# Reshaping a minibinder against a glycosyltransferase

The target is a glycosyltransferase from Pseudomonas aeruginosa.

Target sequence: MKPVLLMIVNDPAFFMSHRLPVAVGAQQAGFQVHIATRPGDAVKKIVSQGFLHHELPLSRSGKNPFSELYLLTYVWRLLWRLRPDVLHLVTIKPVIYGGIAARLAPVKGVVAAVSGLGFVFMAKGLKACAFRACVAWLYRRALGKKKLRVIFQNPDDRDALIGLGAITFEKSVLIRGSGST

Starting binder: QELELVKEVMAILLFFLETETEEEKKSGDKKSSKESSKEMARIKRFIAYYDNKVKDLSARIAQ

Backbone model:
């Protein structure tokens, strides 16, 4: 039976432009690859690549707590249905919702890709400390699964999550591109 | 950027192999693992392929 990879990526165009080789590589390695994104024009290209696509009920605003709960429940039910051997979570919202859901679902392992944490730490002052504590709490919940790795493209994001107590160094994987040299 | 994505695929594949090895030890089910061993062997060959690709890309970037 083929191992199952589920990649959760909010934007289907971003998946096609920036993440496609990961999915192709896993498929070539023998994985049955599932891609979950919001609706968009690029979804037909995803399907034409031979991937199984799942449409996420992502709200543009993200401010309605009922729609966010519905999304979390949808992701949790998707994980129960697919039972992925690897859950790959890309960008902040998939990492938070997918990470929390994976703790309550039959997911063997989680690989999160975290980038762009700079906006969380750009705010200054004491009020920003409360915001950062809330973010830390969320990441500690989302990244609490025992079988988990987090991929970073720069050490600042890695050190930020370690400093928040969300992951240990042993769970971190630093991958730097040519642009960083 | 191609180097980053190749390394990311390798990280995913290595993580999967580590997880499957731990699950086999816990279950003690060696007989059903023959089919799992074929899939793991395929993945190990692909990791070796990607490792060579990483070395080639790293050499070109260093130039």
């Amino acid at each position: 039976m083929k191992p199952v990879l589920l990649m959760i990526v909010n934007d289907p165009a971003f998946f096609m432009s920036h993440r496609l080789p990961v999915a192709v590589g896993a498929q070539q390695a023998g994985f049955q690859v599932h891609i979950a994104t919001r609706p968009g024009d690029a979804v037909k290209k995803i399907v034409s690549q031979g991937f199984l696509h799942h449409e996420l009920p992502l709200s543009r605003s993200g401010k309605n707590p009922f729609s966010e709960l519905y999304l979390l429940t949808y992701v949790w039910r998707l994980l129960w249905r697919l039972r992925p051997d690897v859950l790959h979570l890309v960008t902040i919202k998939p990492v938070i919702y997918g990470g929390i859901a994976a703790r309550l679902a039959p997911v063997k392992g989680v690989v999160a890709a975290v980038s762009g944490l700079g906006f969380v730490f750009m705010a200054k002052g004491l009020k920003a400390c409360a915001f950062r504590a809330c973010v830390a709490w969320l990441y500690r919940r989302a990244l609490g699964k025992k079988k988990l790795r987090v991929i970073f493209q720069n050490p600042d994001d890695r050190d930020a999550l370690i400093g928040l107590g969300a992951i240990t160094f042993e769970k971190s994987v630093l991958i730097r591109g040519s642009g960083s040299t | 950027q191609e180097l980053e994505l190749v390394k990311e695929v390798m990280a995913i594949l290595l993580f999967f192999l580590e997880t499957e090895t731990e699950e086999e030890k816990k279950s003690g089910d060696k007989k059903s693992s023959k089919e799992s061993s074929k899939e793991m062997a395929r993945i190990k060959r692909f990791i070796a392929y990607y490792d060579n690709k990483v070395k080639d890309l790293s050499a070109r970037i260093a130039q």

All structures here are computed rather than measured, so read every effect on binding as a prediction.

## 1. E4D, E8W, L13V and E18Q

The starting binder is our first template, the best design so far. Its E4 touches target I175, R176 and G177, while E8 forms a salt bridge with target R19 and a hydrogen bond with H88. Binder L13 meets target A29 and F31, and E18 pairs with target R149.

Introducing these replacements sharply lowers predicted affinity, so the template stays. No reliable bound arrangement emerges. Tryptophan cannot preserve E8's salt bridge, but any of the replacements could contribute.

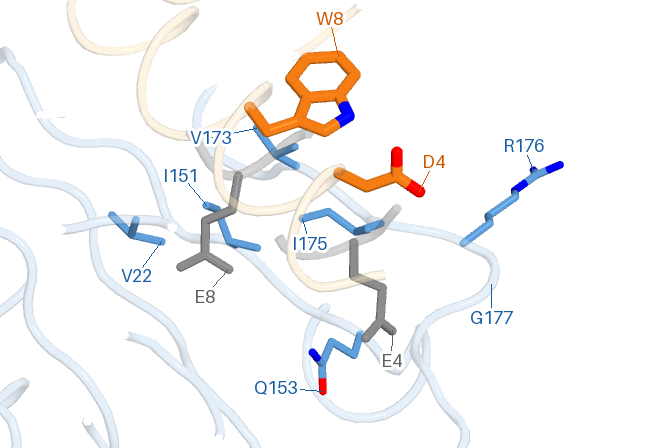
E8W and E4D near target V22, I151 and I175, with old side chains gray, new ones orange and target residues blue. Only one of the repeated predictions is pictured each time, with dashes for its possible hydrogen bonds; the text counts only contacts that most of the models share.

## 2. E4D, L13A, E18A and I43L

This variant spares E8 but again alters the residues facing target G177, A29 and R149, along with binder I43, which touches target F31.

According to the prediction, it binds far worse than the template and is discarded. Its placement is uncertain, though the alanines plausibly cost nonpolar packing and a salt bridge.

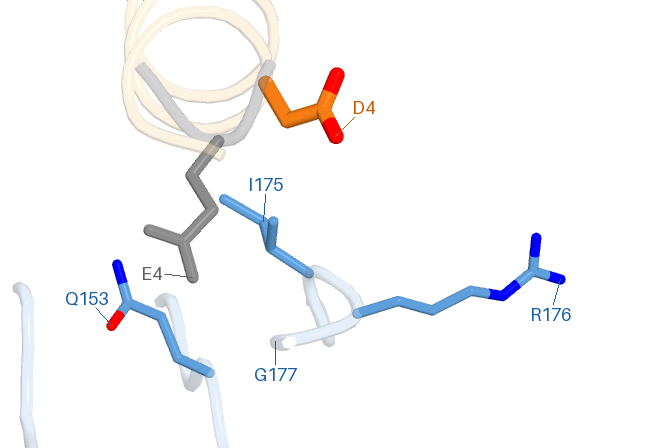
E4D beside target Q153, I175, R176 and G177.

## 3. T19I

Binder T19, on the first helix, rests against target K108.

Relative to the template, T19I is predicted to favor complex formation and is carried forward. Isoleucine keeps that contact and reaches target K147. Lysines have long hydrocarbon stems beneath their charged tips, which probably suit the larger nonpolar side chain.

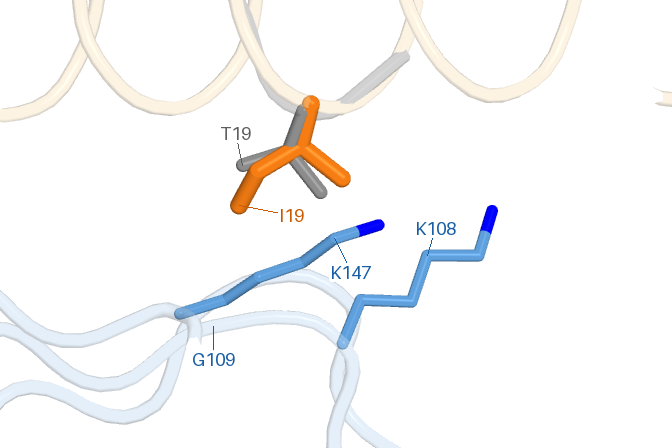
T19I beside target K108, G109 and K147.

## 4. L5H, V9L, E20L and R42L

Binder L5 touches target P21 and V22, and V9 touches target V22 and G25. E20 pairs with target K108 near the like-charged D85, while binder R42 grazes target Q28 through G30.

Together, the replacements leave predicted binding about unchanged and are not kept. H5 hydrogen-bonds to the target's H18 backbone, L9 reaches target A26, L42 meets target A29, and L20 loses steady contact. Gains and losses may cancel.

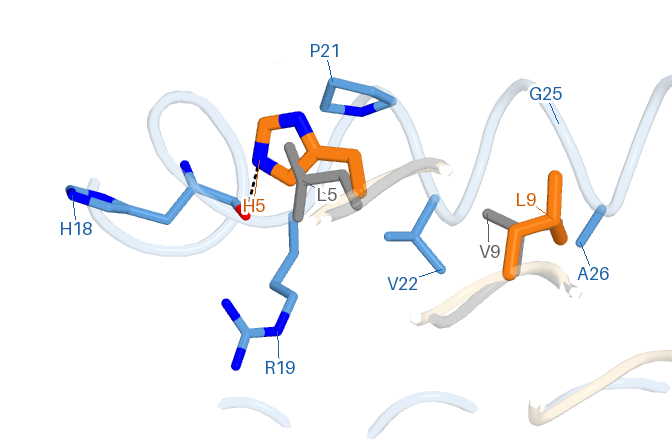
L5H and V9L near target H18, P21, G25 and A26.

## 5. V9Q

Binder V9 lies against V22 and G25 on a target helix.

Introducing V9Q lowers computed affinity, so valine stays. Glutamine retains only the G25 contact, suggesting that a polar amide poorly suits this nonpolar patch.

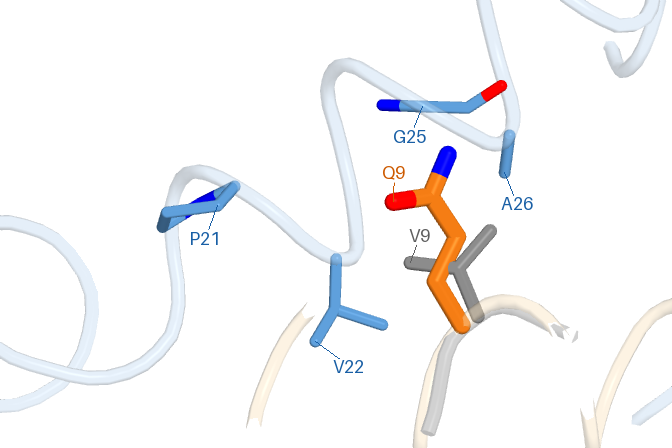
V9Q beside target P21, V22, G25 and A26.

## 6. F15R and F16T

Binder F15 spans target G109, V111 and K147 through R149. Its neighbor F16 covers target P3, F31, D85 and V86.

The variant is predicted to bind far worse than the template and is dropped. It has no dependable modeled position, possibly because charged and polar groups cannot replace the rings' hydrophobic packing.

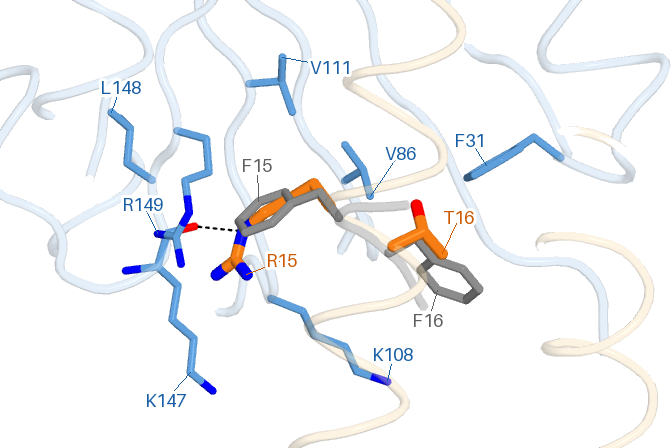
F15R and F16T near target F31, V86, V111 and R149.

## 7. E4V, V9Y, F15I and F46W

Binder E4 hydrogen-bonds to the target's G177 backbone, V9 faces target G25, and F15 covers target V111. F46, on the binder's second helix, meets target Q28 and A29.

These replacements seem to strongly disfavor modeled complex formation, and the template stands. Tyrosine and tryptophan might crowd the target helix, but there is no trustworthy structure to confirm this.

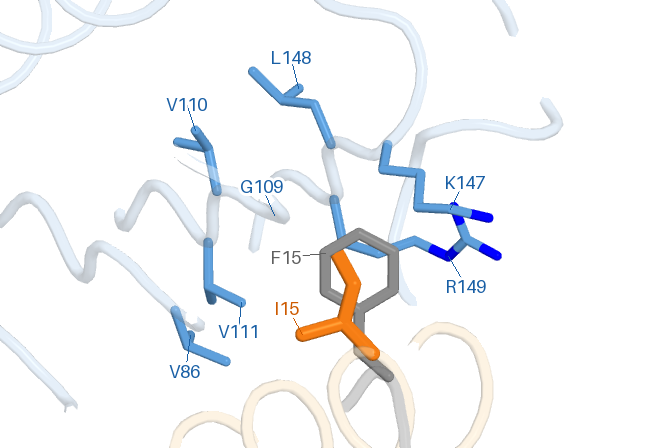
F15I near target G109, V111, K147 and R149.

## 8. Q1S and S58E

Binder Q1, at the chain's tip, brushes target H18. S58, on the second helix, has no lasting target contact.

The pair strengthens predicted binding and joins the template. Neither new residue holds the target, but binder L3 now touches target G177, and I61 touches target S178. The benefit may be indirect and cannot be assigned to either replacement.

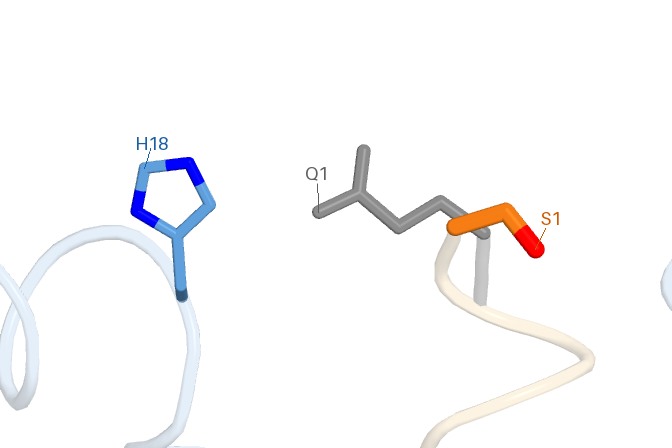
Q1S near target H18.

## 9. E22D

Binder E22 forms a salt bridge with K147 in a target loop.

Introducing E22D roughly preserves predicted affinity, and the template keeps glutamate. Aspartate makes the same bridge, so charge probably matters more than length here.

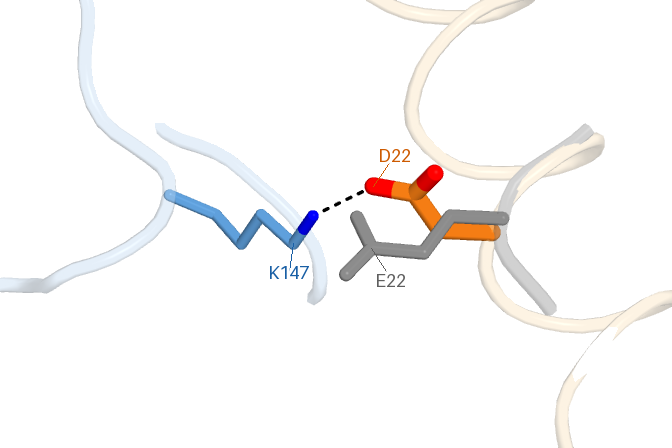
E22D beside target K147.

## 10. L5S and R42V

Binder L5 rests on target P21 and V22. In this template, R42 hydrogen-bonds to the backbone of target Q28 and A29.

According to the prediction, the variant binds about as well as the template, which stays. Serine still touches P21, while valine only skims A29. The lost contacts apparently contribute little.

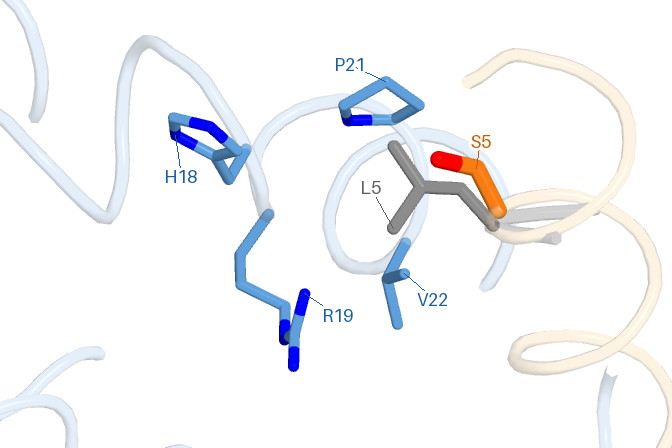
L5S near target H18, R19, P21 and V22.

## 11. E4M and Y50F

Binder E4 touches target Q153 and I175 and hydrogen-bonds to G177. Binder Y50 lies against target G25.

The replacements leave computed binding essentially unchanged and are set aside. Phenylalanine keeps the G25 contact. Methionine lies along target Q153, I175 and R176, where its packing may offset the lost hydrogen bond.

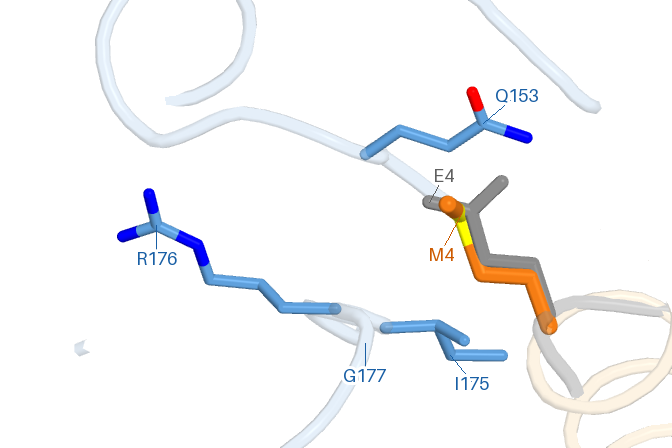
E4M beside target Q153, I175, R176 and G177.

## 12. A11M and L13Y

Binder A11 only just reaches target I151, V173 and I175, while L13 contacts target A29 and F31.

Relative to the template, the pair is predicted to disfavor complex formation and is rejected. Yet methionine settles against target V111, I151 and V173, and tyrosine keeps leucine's partners. The contacts do not clearly explain the decline, although binder E39 loses touch with target P3.

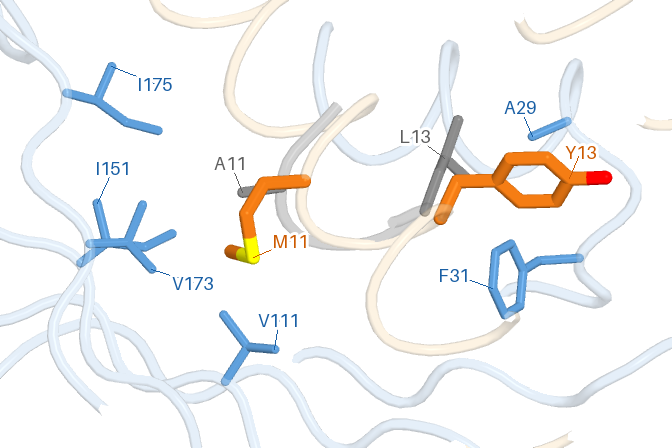
A11M and L13Y near target A29, F31, V111 and I151.

## 13. A11V

Here binder A11, at the fringe of target I151, is replaced alone.

A11V leaves predicted binding about the same, so alanine stays. Valine makes firmer contact with I151, suggesting room for modest bulk but little reward for it.

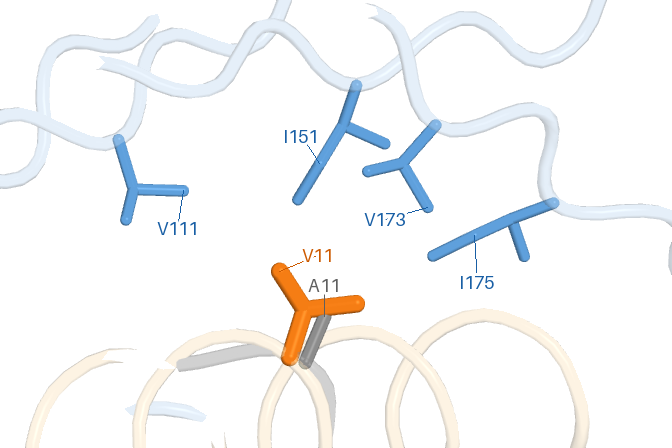
A11V beside target V111, I151, V173 and I175.

## 14. A11F, I12F, F15N and E23R

Binder A11 borders target I151, I12 sits on target strand residues H88 and V111, and F15 also covers V111. Binder E23 pairs with target K108.

Introducing these replacements greatly lowers expected affinity, and none is kept. The complex cannot be modeled with confidence. The added rings may crowd the strands, asparagine offers less nonpolar surface, and arginine could repel K108.

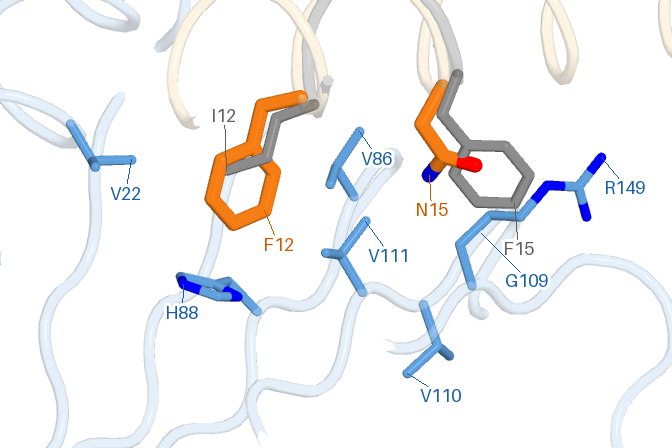
F15N and I12F near target V86, H88, V111 and R149.

## 15. E4M, V9L, F15L and F16Y

Binder E4 hydrogen-bonds to target G177, and V9 touches target V22 and G25. F15 and F16 cover the patches around target V111 and F31, respectively.

The variant is predicted to bind better and becomes the template. M4 touches target Q153 and I175, and L9 meets target G25 and A26. L15 contacts target G109, V110, K147 and R149, while Y16 keeps phenylalanine's partners. Binder I12 additionally reaches target L5 and V86.

Keeping hydrophobic bulk while changing its shape may seat the helix better. E4M and V9L each appear earlier in neutral combinations, and no single replacement can take the credit.

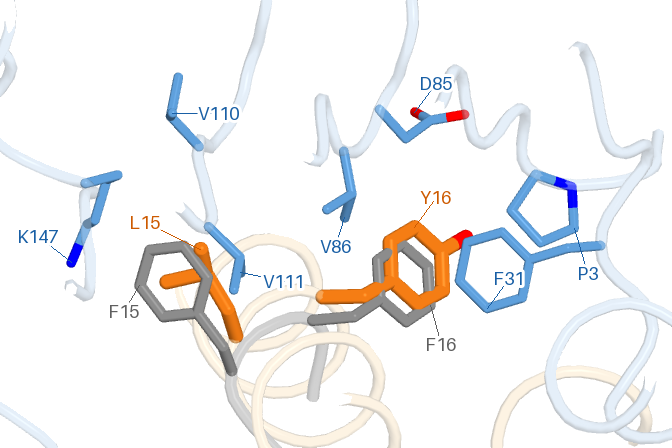
F15L and F16Y near target P3, F31, V86, V110 and K147.

## 16. D56A

Binder D56, on the second helix, makes no persistent target contact.

D56A leaves modeled binding about unchanged and is not adopted. Alanine also stays clear of the target, which likely explains the result.

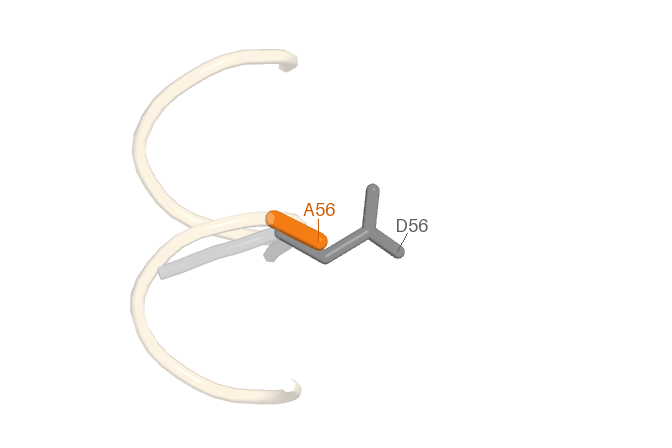
D56A, with no target residue near enough to draw.

## 17. Y50F and K53E

Binder Y50 now only grazes target G25 and Q28, and K53 has no regular target partner.

Introducing the pair lowers predicted affinity, so the template stays. Neither new residue engages the target, and binder E23 loses its packing against target K108. Y50F's earlier tolerance hints at K53E, but the background differs and the cause remains unclear.

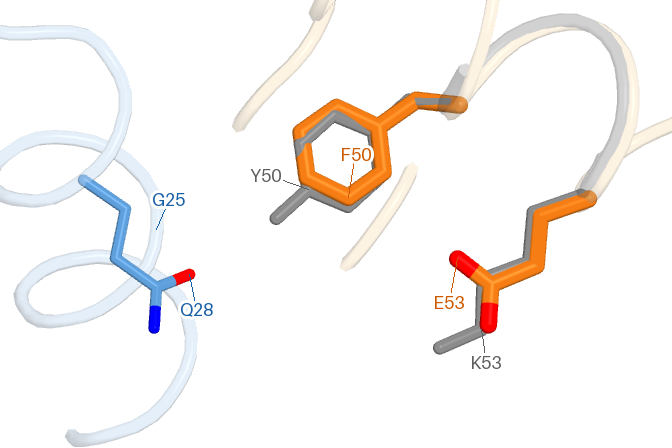
Y50F and K53E with target G25 and Q28.

## The resulting design

Variant 15 is the overall best, predicted to bind far better than the start, with a confidently modeled interface. It carries Q1S, E4M, V9L, F15L, F16Y, T19I and S58E.

Final binder: SELMLVKELMAILLLYLEIETEEEKKSGDKKSSKESSKEMARIKRFIAYYDNKVKDLEARIAQ

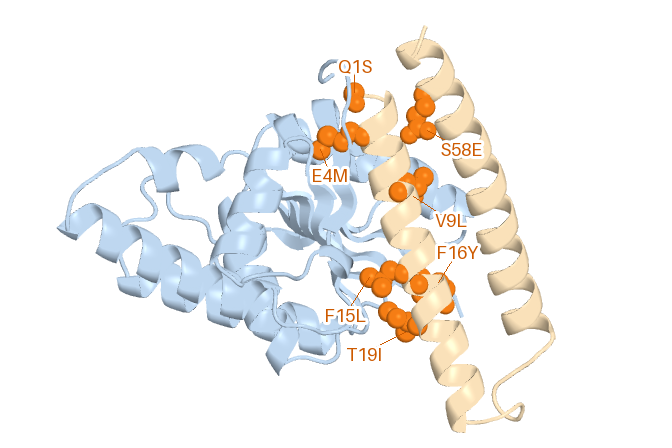
The final complex, with the target pale blue, the binder pale orange and side chains that differ from the start as orange spheres.

## What this target wants

The predictions favor a hydrophobic face on the binder's first helix: valine or leucine at 9 against the target helix, isoleucine at 12 against the strands, leucine or phenylalanine at 15, and an aromatic ring at 16. Binder L13, I43 and F46 add packing around target Q28, A29 and F31. Isoleucine at 19, against the target's lysine stems, is the only gain isolated to one replacement.

Around that face, the favored models retain acidic residues: binder E8 for target R19 and H88, and binder E18, E20, E22 and E23 for the patch formed by target K108, K147 and R149. Positions 4, 5 and 42 allow some variety, and 11 accepts alanine or valine.

The predictions disfavor glutamine at 9. They also argue against polar or charged replacements for the rings at 15 and 16, bulky additions at 11 through 13, and removing the charges at 8 and 18, although these warnings rest on combined replacements.